# Substitutions in a nanobody against an Acidithiobacillus rhodanese-like protein

The surface covered by the nanobody was a patch of helices, loops and a little strand on a rhodanese-like domain-containing protein from Acidithiobacillus. Every structure and outcome here reflects how a predictive model saw that interface, and none was measured in a laboratory.

Target sequence: MMLKFDIQPSRKIFLFPVLFTNESYYLCDDMSTLKSLIYEAHEAIHGMMPNELHHLILCKAIIVIDVREADELSHGSIPGAIAIPRGTIEMAADLKFRGHHKLLASARQMKICCICDCPSAGRSSLAALALKEMEFVDVSYLKGGIPLWLADGYNLNKIQTDIFSVKRR

Starting nanobody: QWQLVESGGGLVQAGGSLRLSCTASGFTIRHHATGWYRQTAGNEREWVAFIRAAGSTKYADSVKGRFTISRDNAKNTVYLQMNSLKPEDTAVYYCATDTKNIRDGPAYWGQGTPVTVSS

Here is the predicted structure of the unmutated complex.
Amino acid sequence: MMLKFDIQPSRKIFLFPVLFTNESYYLCDDMSTLKSLIYEAHEAIHGMMPNELHHLILCKAIIVIDVREADELSHGSIPGAIAIPRGTIEMAADLKFRGHHKLLASARQMKICCICDCPSAGRSSLAALALKEMEFVDVSYLKGGIPLWLADGYNLNKIQTDIFSVKRR
Amino acid sequence: QWQLVESGGGLVQAGGSLRLSCTASGFTIRHHATGWYRQTAGNEREWVAFIRAAGSTKYADSVKGRFTISRDNAKNTVYLQMNSLKPEDTAVYYCATDTKNIRDGPAYWGQGTPVTVSS
Repeated sequence: MMLKFDIQPSRKIFLFPVLFTNESYYLCDDMSTLKSLIYEAHEAIHGMMPNELHHLILCKAIIVIDVREADELSHGSIPGAIAIPRGTIEMAADLKFRGHHKLLASARQMKICCICDCPSAGRSSLAALALKEMEFVDVSYLKGGIPLWLADGYNLNKIQTDIFSVKRR
Repeated sequence: QWQLVESGGGLVQAGGSLRLSCTASGFTIRHHATGWYRQTAGNEREWVAFIRAAGSTKYADSVKGRFTISRDNAKNTVYLQMNSLKPEDTAVYYCATDTKNIRDGPAYWGQGTPVTVSS
């Protein structure tokens, strides 16, 4: 078998010792917390740096999803972002759901980056994980959220599309 | 570092059963598609079964009805229950998971567990 997935030697010194404690790891008595859910999401989903996202936006090669609530969008979002609040992401993404988001529900093969307004990228990484579990093939979250994007010198633009919502009828 | 360790292989008579285990460390297996593959000497690795992150399963025709893949999230482990074993099931069995992106397919592999089914 080829070792095409062989890792670079320098990555082998990554700190791994916490995972060798048999009793702690396999006894799983701890309840899930917000921190533990975000940690698992960050381990399962690629974290994209602002410069990488900026390049992809300029190349028109990525869909950016702002998963914040409507009242958080007044100061804008990352250029070209579509607004789909975290609590609606699964409904927005499902072609079989009548109220789905037309662009997202058809974008399973597209490169997607979820963003939010927290340095921990909690809501965005959880949304990205939900999309991966729905078999979206290339989903990332923005590392450091909007705060890092701004700190790296990039701009926000006004949201140009309607905020996704589930209509009751 | 992500690691997968297979266990549970061995020698069994035709008609018997074995349960293989694939235990992950360094990542949470429930967020990944995980599959079982098998290989005989001189041949390419053959897909056997997989379980998606959401829990749905799929099987190769040669093992349908005899093999069952399952996952225990609390133990970070995927199992392959192999019943009604035949000599042609003799192989080294590997588990593998996707990476952070499903597009890349299975990228992390265990070292394998040998299964011998005697006639």

Residues are numbered sequentially along each chain, not by an antibody scheme, and belong to the nanobody unless marked as the target's. Each step was made on the incumbent, the best design up to that point, and compared with it.

1. N101->F + I102->T replaced an amide with an aromatic ring in CDR3 and made its neighbor smaller and more polar. The starting design had no reliable placement on the target, so the partners of the old residues were unknown. The pair was computed to be unfavorable and was dropped. The variant could not be placed either, leaving no contacts to explain the result.

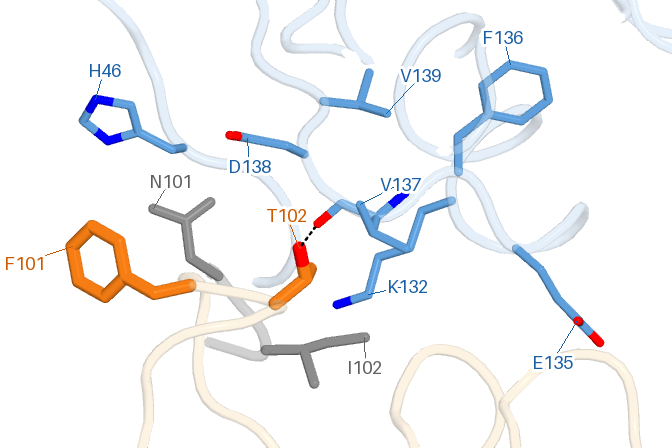
N101->F + I102->T is shown with target H46, K132 and E135 to V139, with old side chains in gray, new ones in orange and target residues in blue. Only one of the repeated predictions is pictured each time, with dashes for its possible hydrogen bonds; a bond that most other predictions lack is treated as absent in the text.

2. R30->G + R52->K removed an arginine side chain from CDR1 and exchanged another for lysine in CDR2, neither having known partners. This variant underperformed in silico, and its position remained uncertain. Lost positive charge or a looser CDR1 backbone may have contributed.

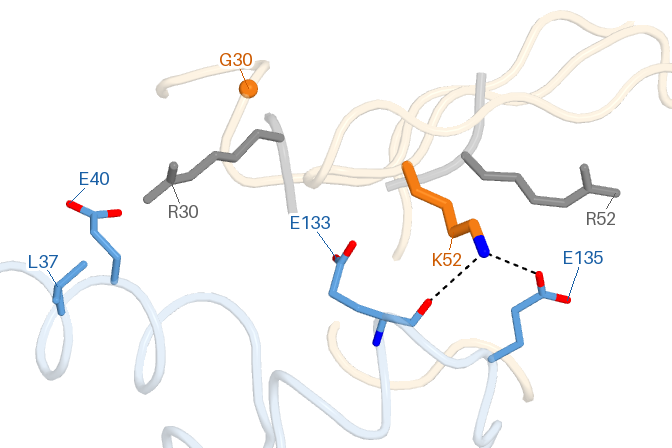
R30->G + R52->K is shown with target L37, E40, E133 and E135.

3. P106->E + A107->L put an acid and a larger aliphatic group late in CDR3, where the incumbent's contacts were undefined. The computed effect was unfavorable. No dependable interface emerged, so the release of proline's backbone constraint could not be separated from the added charge and bulk.

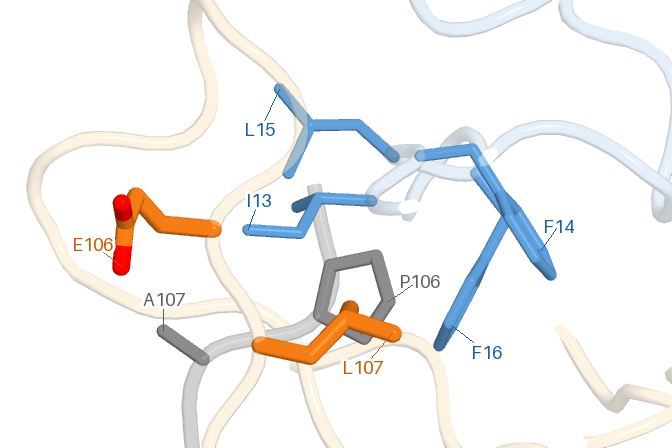
P106->E + A107->L is overlaid beside target I13, F14, L15 and F16.

4. G26->L + I102->E gave a CDR1 glycine a hydrophobic side chain and made a CDR3 isoleucine acidic. Neither old residue had assignable contacts. The variant performed about level with the incumbent in silico and was not adopted. E102 lay against target K132, while L26 found no lasting partner. An acid beside a lysine is chemically reasonable, but the pair brought no net gain.

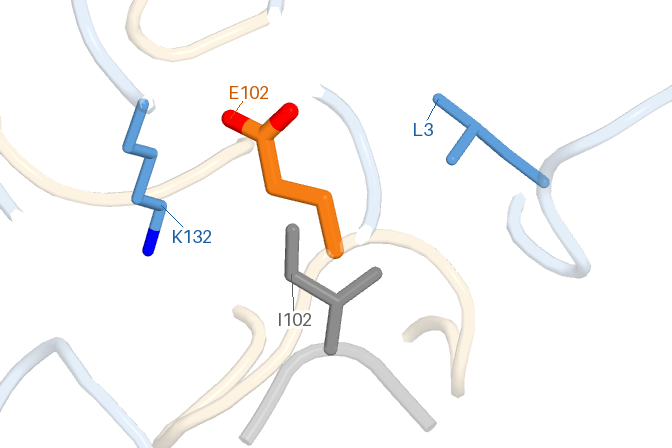
I102->E is overlaid beside target L3 and K132.

5. D98->Y + N101->H introduced rings in place of two small polar CDR3 residues whose partners were unresolved. The result underperformed the incumbent in silico. It had no trustworthy placement, so either the missing carboxylate or the extra bulk could have been responsible.

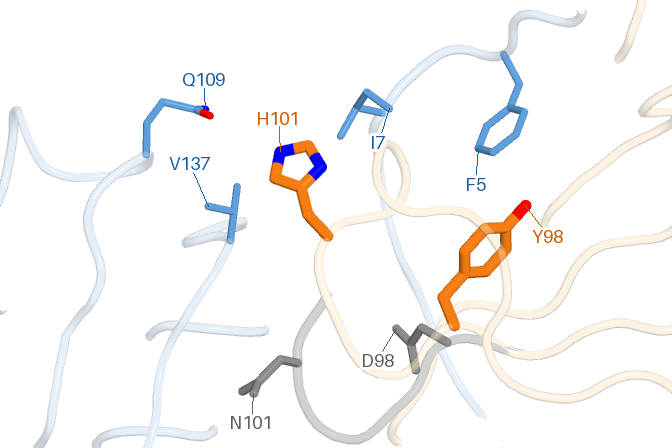
D98->Y + N101->H is overlaid beside target F5, I7, Q109 and V137.

6. G26->L + D98->S combined the CDR1 leucine with a small neutral residue in CDR3, again at sites without defined contacts. This combination was computed to be unfavorable, and its orientation was uncertain. Both a large and a small replacement of D98 had now accompanied a decline, suggesting that the acid mattered, although neither was tested alone.

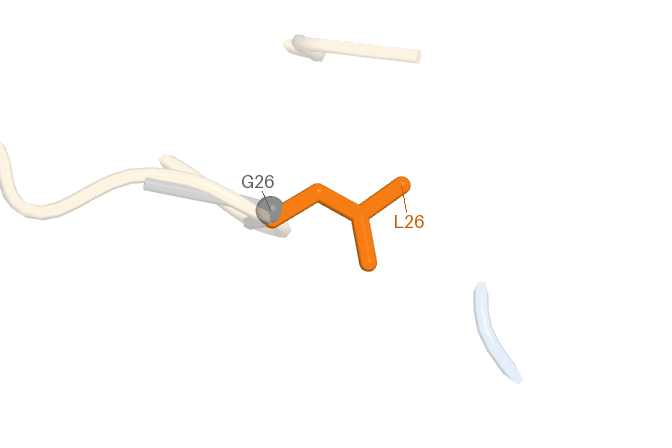
G26->L is shown in an overlay, with no target residue near enough to draw.

7. H32->Y + A107->L enlarged one side chain in CDR1 and another in CDR3. What the originals touched could not be established. The variant underperformed in silico, and no credible arrangement of the two chains was available to show why.

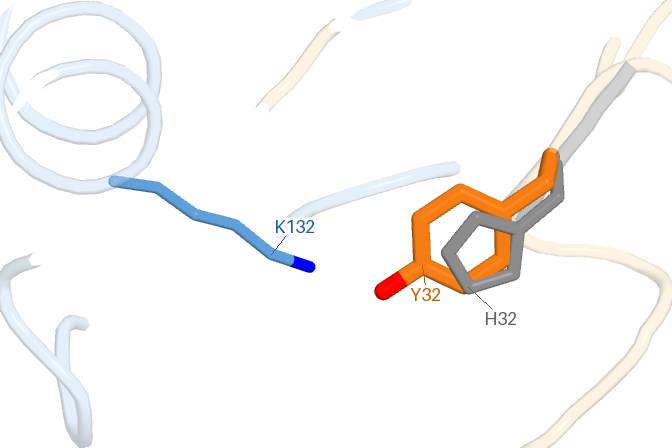
H32->Y is overlaid beside target K132.

8. R52->H + D98->W exchanged two charged residues of undetermined contacts, in CDR2 and CDR3, for aromatic ones. The exchange was computed to be unfavorable and left the interface unresolved. It fitted the earlier declines involving R52 and D98 without isolating either position.

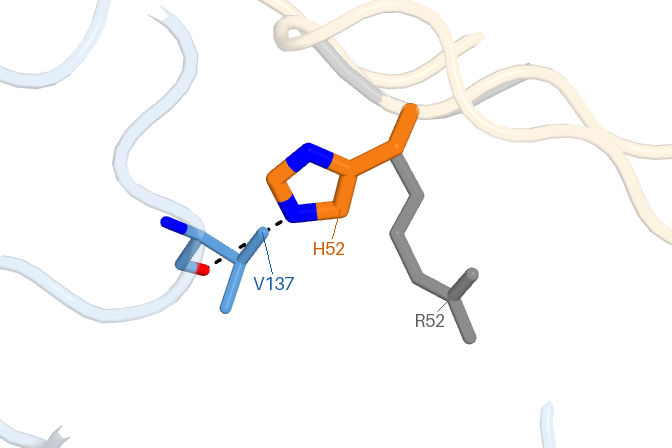
R52->H is overlaid beside target V137.

9. A53->S + I102->G added a hydroxyl in CDR2 and removed a branched side chain in CDR3, where partners were likewise unknown. In silico, the variant underperformed the starting design, which remained the incumbent. Reduced nonpolar surface or greater loop flexibility were possible causes, but no reliable contacts supported either.

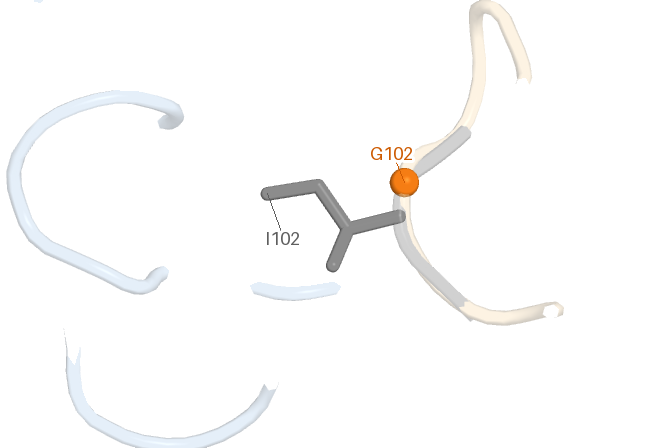
I102->G is shown in an overlay, with no target residue within drawing distance.

10. A54->G + T99->Y removed a methyl group from CDR2 and placed a phenol ring in CDR3, at positions with no established contacts. The pair was computed to be favorable and was carried forward. The backbone of G54 hydrogen-bonded to that of target E133, while Y99 only grazed target E43, A44 and K132. Glycine may have let CDR2 approach the target helix more closely, though the credit could not be divided.

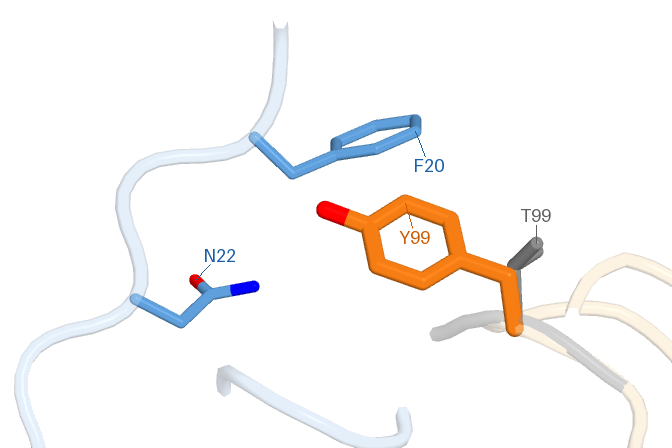
T99->Y is overlaid beside target F20 and N22.

11. G26->E + R103->D introduced acids into CDR1 and CDR3. G26 had no persistent partner, whereas R103 packed against target D138, formed a salt bridge with it and hydrogen-bonded to the backbone of target Q109. The variant underperformed by a wide margin in silico and could no longer be placed reliably. Reversing the charge opposite target D138 probably turned attraction into repulsion, although E26 may also have contributed.

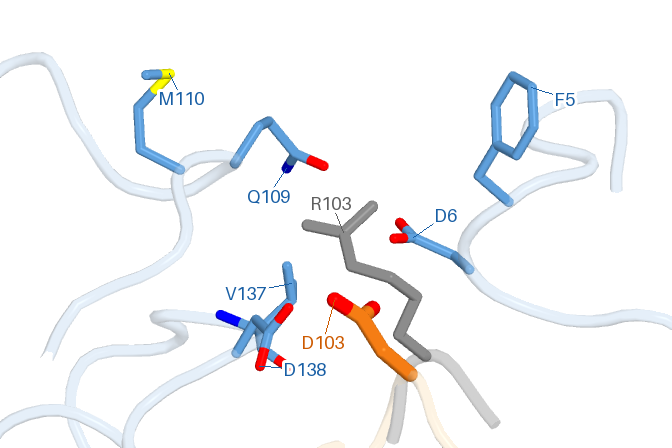
R103->D is overlaid on the earlier complex near target Q109, M110, V137 and D138.

12. S56->R + A107->L replaced a CDR2 serine that hydrogen-bonded to target E135 and a CDR3 alanine without a regular contact. This design outperformed the incumbent in silico and succeeded it. R56 lay along target E135 and formed a salt bridge with it, the nanobody shifted, and R103 gained packing against target V137. L107 made no consistent contact, so the new charge pair was the likelier, though unproven, source of the gain.

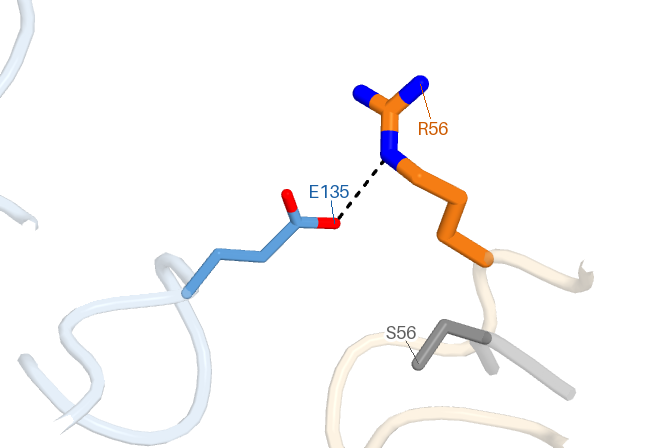
S56->R is shown with target E135.

13. A53->E + K100->G altered CDR2 and CDR3 together. A53 had rested against target K132 and E133. K100 had packed against target E43, I45 and H46, hydrogen-bonded to the backbone of target H42 and paired its own backbone with that of target H46. The substitutions were computed to be strongly unfavorable, and the defined interface disappeared. Glycine plausibly removed an anchor, while glutamate may have crowded a snug site beside the target's acidic E133.

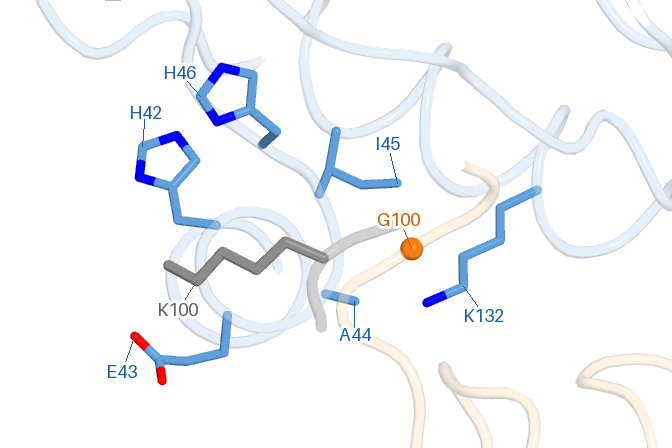
K100->G is overlaid on the earlier complex near target H42 to H46 and K132.

14. D104->T + G105->Y changed adjacent CDR3 residues, neither of which consistently touched the target. The variant underperformed severely in silico and had no dependable placement. Lost contacts did not explain this. Aspartate and glycine often support tight turns, so their replacement may have distorted the loop that presented K100 and R103.

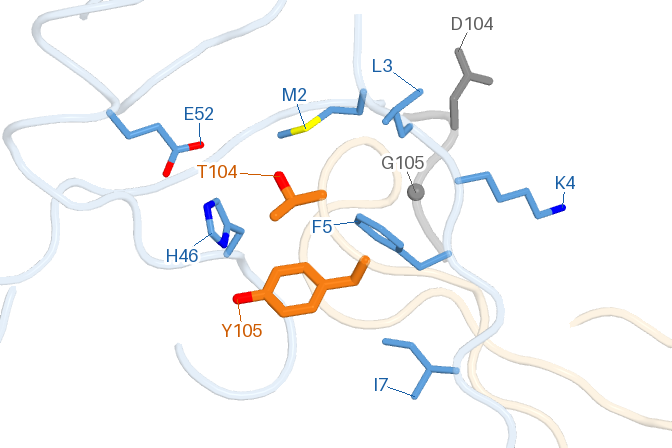
D104->T + G105->Y is overlaid on the earlier complex near target M2 to F5, I7, H46 and E52.

15. R56->S + P106->E restored serine in place of the arginine that bridged to target E135 and replaced a CDR3 proline with no stable target contact. The computed outcome was highly unfavorable, with the nanobody's position again uncertain. Losing the salt bridge probably cost something, but S56 had been compatible with a defined interface in step 10, which also cast suspicion on E106.

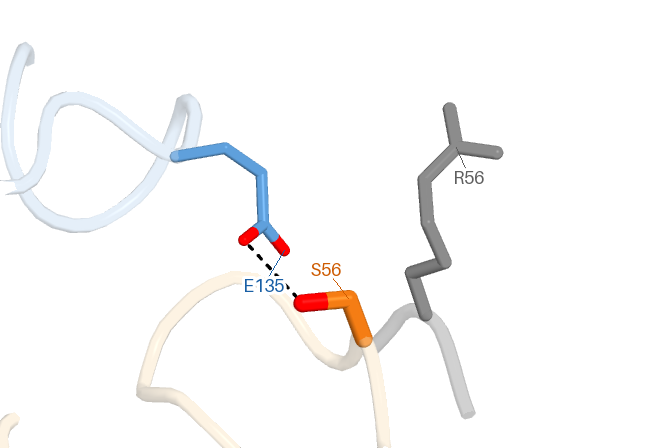
R56->S is shown with target E135.

16. N101->L + P106->E joined the same proline substitution to a nonpolar replacement for N101, which had packed against target K132 and hydrogen-bonded to the backbone of target F136. This design greatly underperformed in silico, and no new contacts could be assigned. A leucine side chain cannot make that hydrogen bond. E106 had also appeared in three unfavorable variants, always with another substitution, so either change could have been harmful.

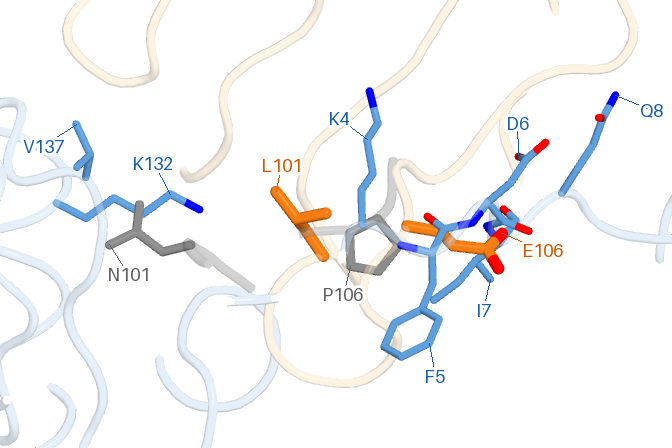
N101->L + P106->E is overlaid on the earlier complex near target K4 to Q8, K132 and V137.

17. T28->A + G54->L trimmed a CDR1 residue that brushed target E40 and enlarged the CDR2 glycine, by then in only light contact with target E133. The pair was computed to be unfavorable and was not kept. A28 and L54 packed against those respective partners, but the nanobody moved. R30 traded its salt bridge with target E133 for one with target E40, H32 gained a hydrogen bond to target K132, and R56 lost its packing against target E135. Bulk at position 54 may have displaced CDR2, outweighing the added contacts.

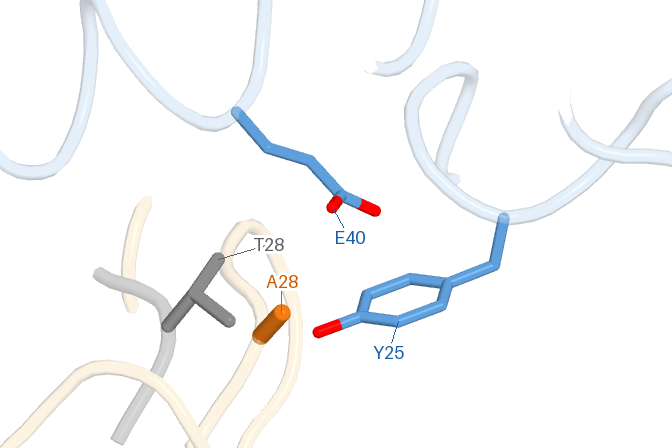
T28->A is shown with target Y25 and E40.

18. Y99->T + I102->Q restored threonine at a CDR3 site where tyrosine no longer held a steady contact and replaced an isoleucine lying against target H46. The variant outperformed the incumbent in silico and was retained. T99 lightly touched target E43 and A44, and Q102 kept the packing against target H46. The nanobody shifted, and H31 lost a hydrogen bond to target E133. These contacts did not readily explain the gain, although glutamine may have suited the polar surroundings better.

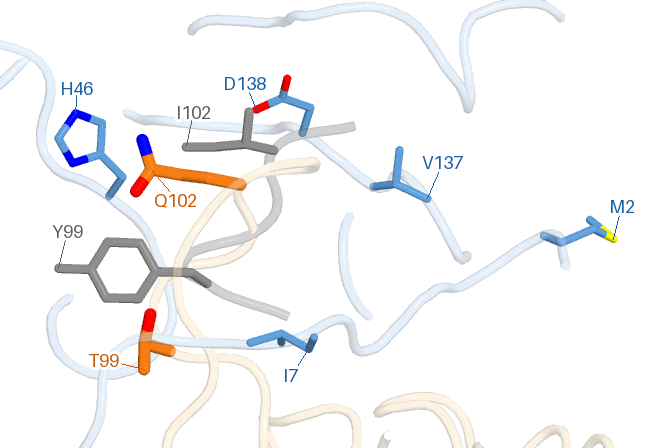
Y99->T + I102->Q is shown with target M2, I7, H46, V137 and D138.

The best design overall came from step 18 and differed from the start by A54->G + S56->R + I102->Q + A107->L. It far outperformed the starting nanobody in silico, and its interface was predicted with moderate confidence.

Final nanobody: QWQLVESGGGLVQAGGSLRLSCTASGFTIRHHATGWYRQTAGNEREWVAFIRAGGRTKYADSVKGRFTISRDNAKNTVYLQMNSLKPEDTAVYYCATDTKNQRDGPLYWGQGTPVTVSS

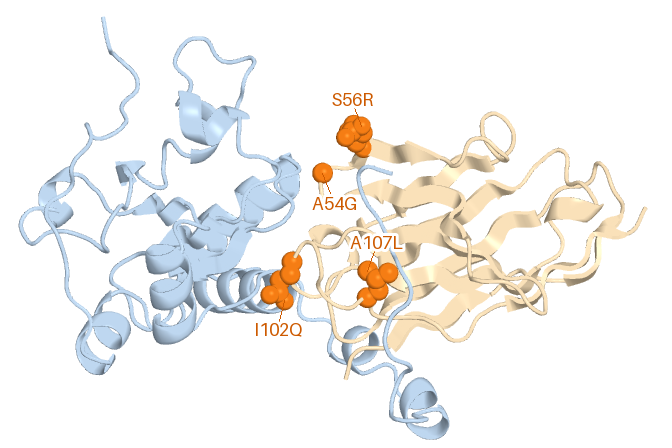
The whole final complex is shown with the target in pale blue, the nanobody in pale orange and the side chains that differ from the start as orange spheres.

The predictions favored basic side chains facing the target's acids. In the final model, R30 formed a salt bridge with target E133, and both R52 and R56 did so with target E135. D98 supplied the opposite pairing with target K132, consistent with the decline of every variant that replaced it. Small residues appeared to suit positions 53 and 54, where CDR2 approached the target helix.

In CDR3, the predictions favored polar residues able to bond to the target's backbone: K100 at target H42, E43 and H46, N101 at target F136 and V139, and R103 at target Q109 and V137, beside target D138. Packing surrounded this core. T28 and H31 met target E40, H32 met target A44, Q102 met target H46, framework Y37 and CDR3 L107 met target F5, and Y108 met target R11.

Because substitutions were always paired, the cautions for individual positions remain inferences. The predictions disfavored variants with acids at 53, 103 or 106, bulk at 54, or loss of the K100 and N101 side chains. They also favored keeping D104, G105 and P106, which made no lasting target contact but may have held CDR3 in shape.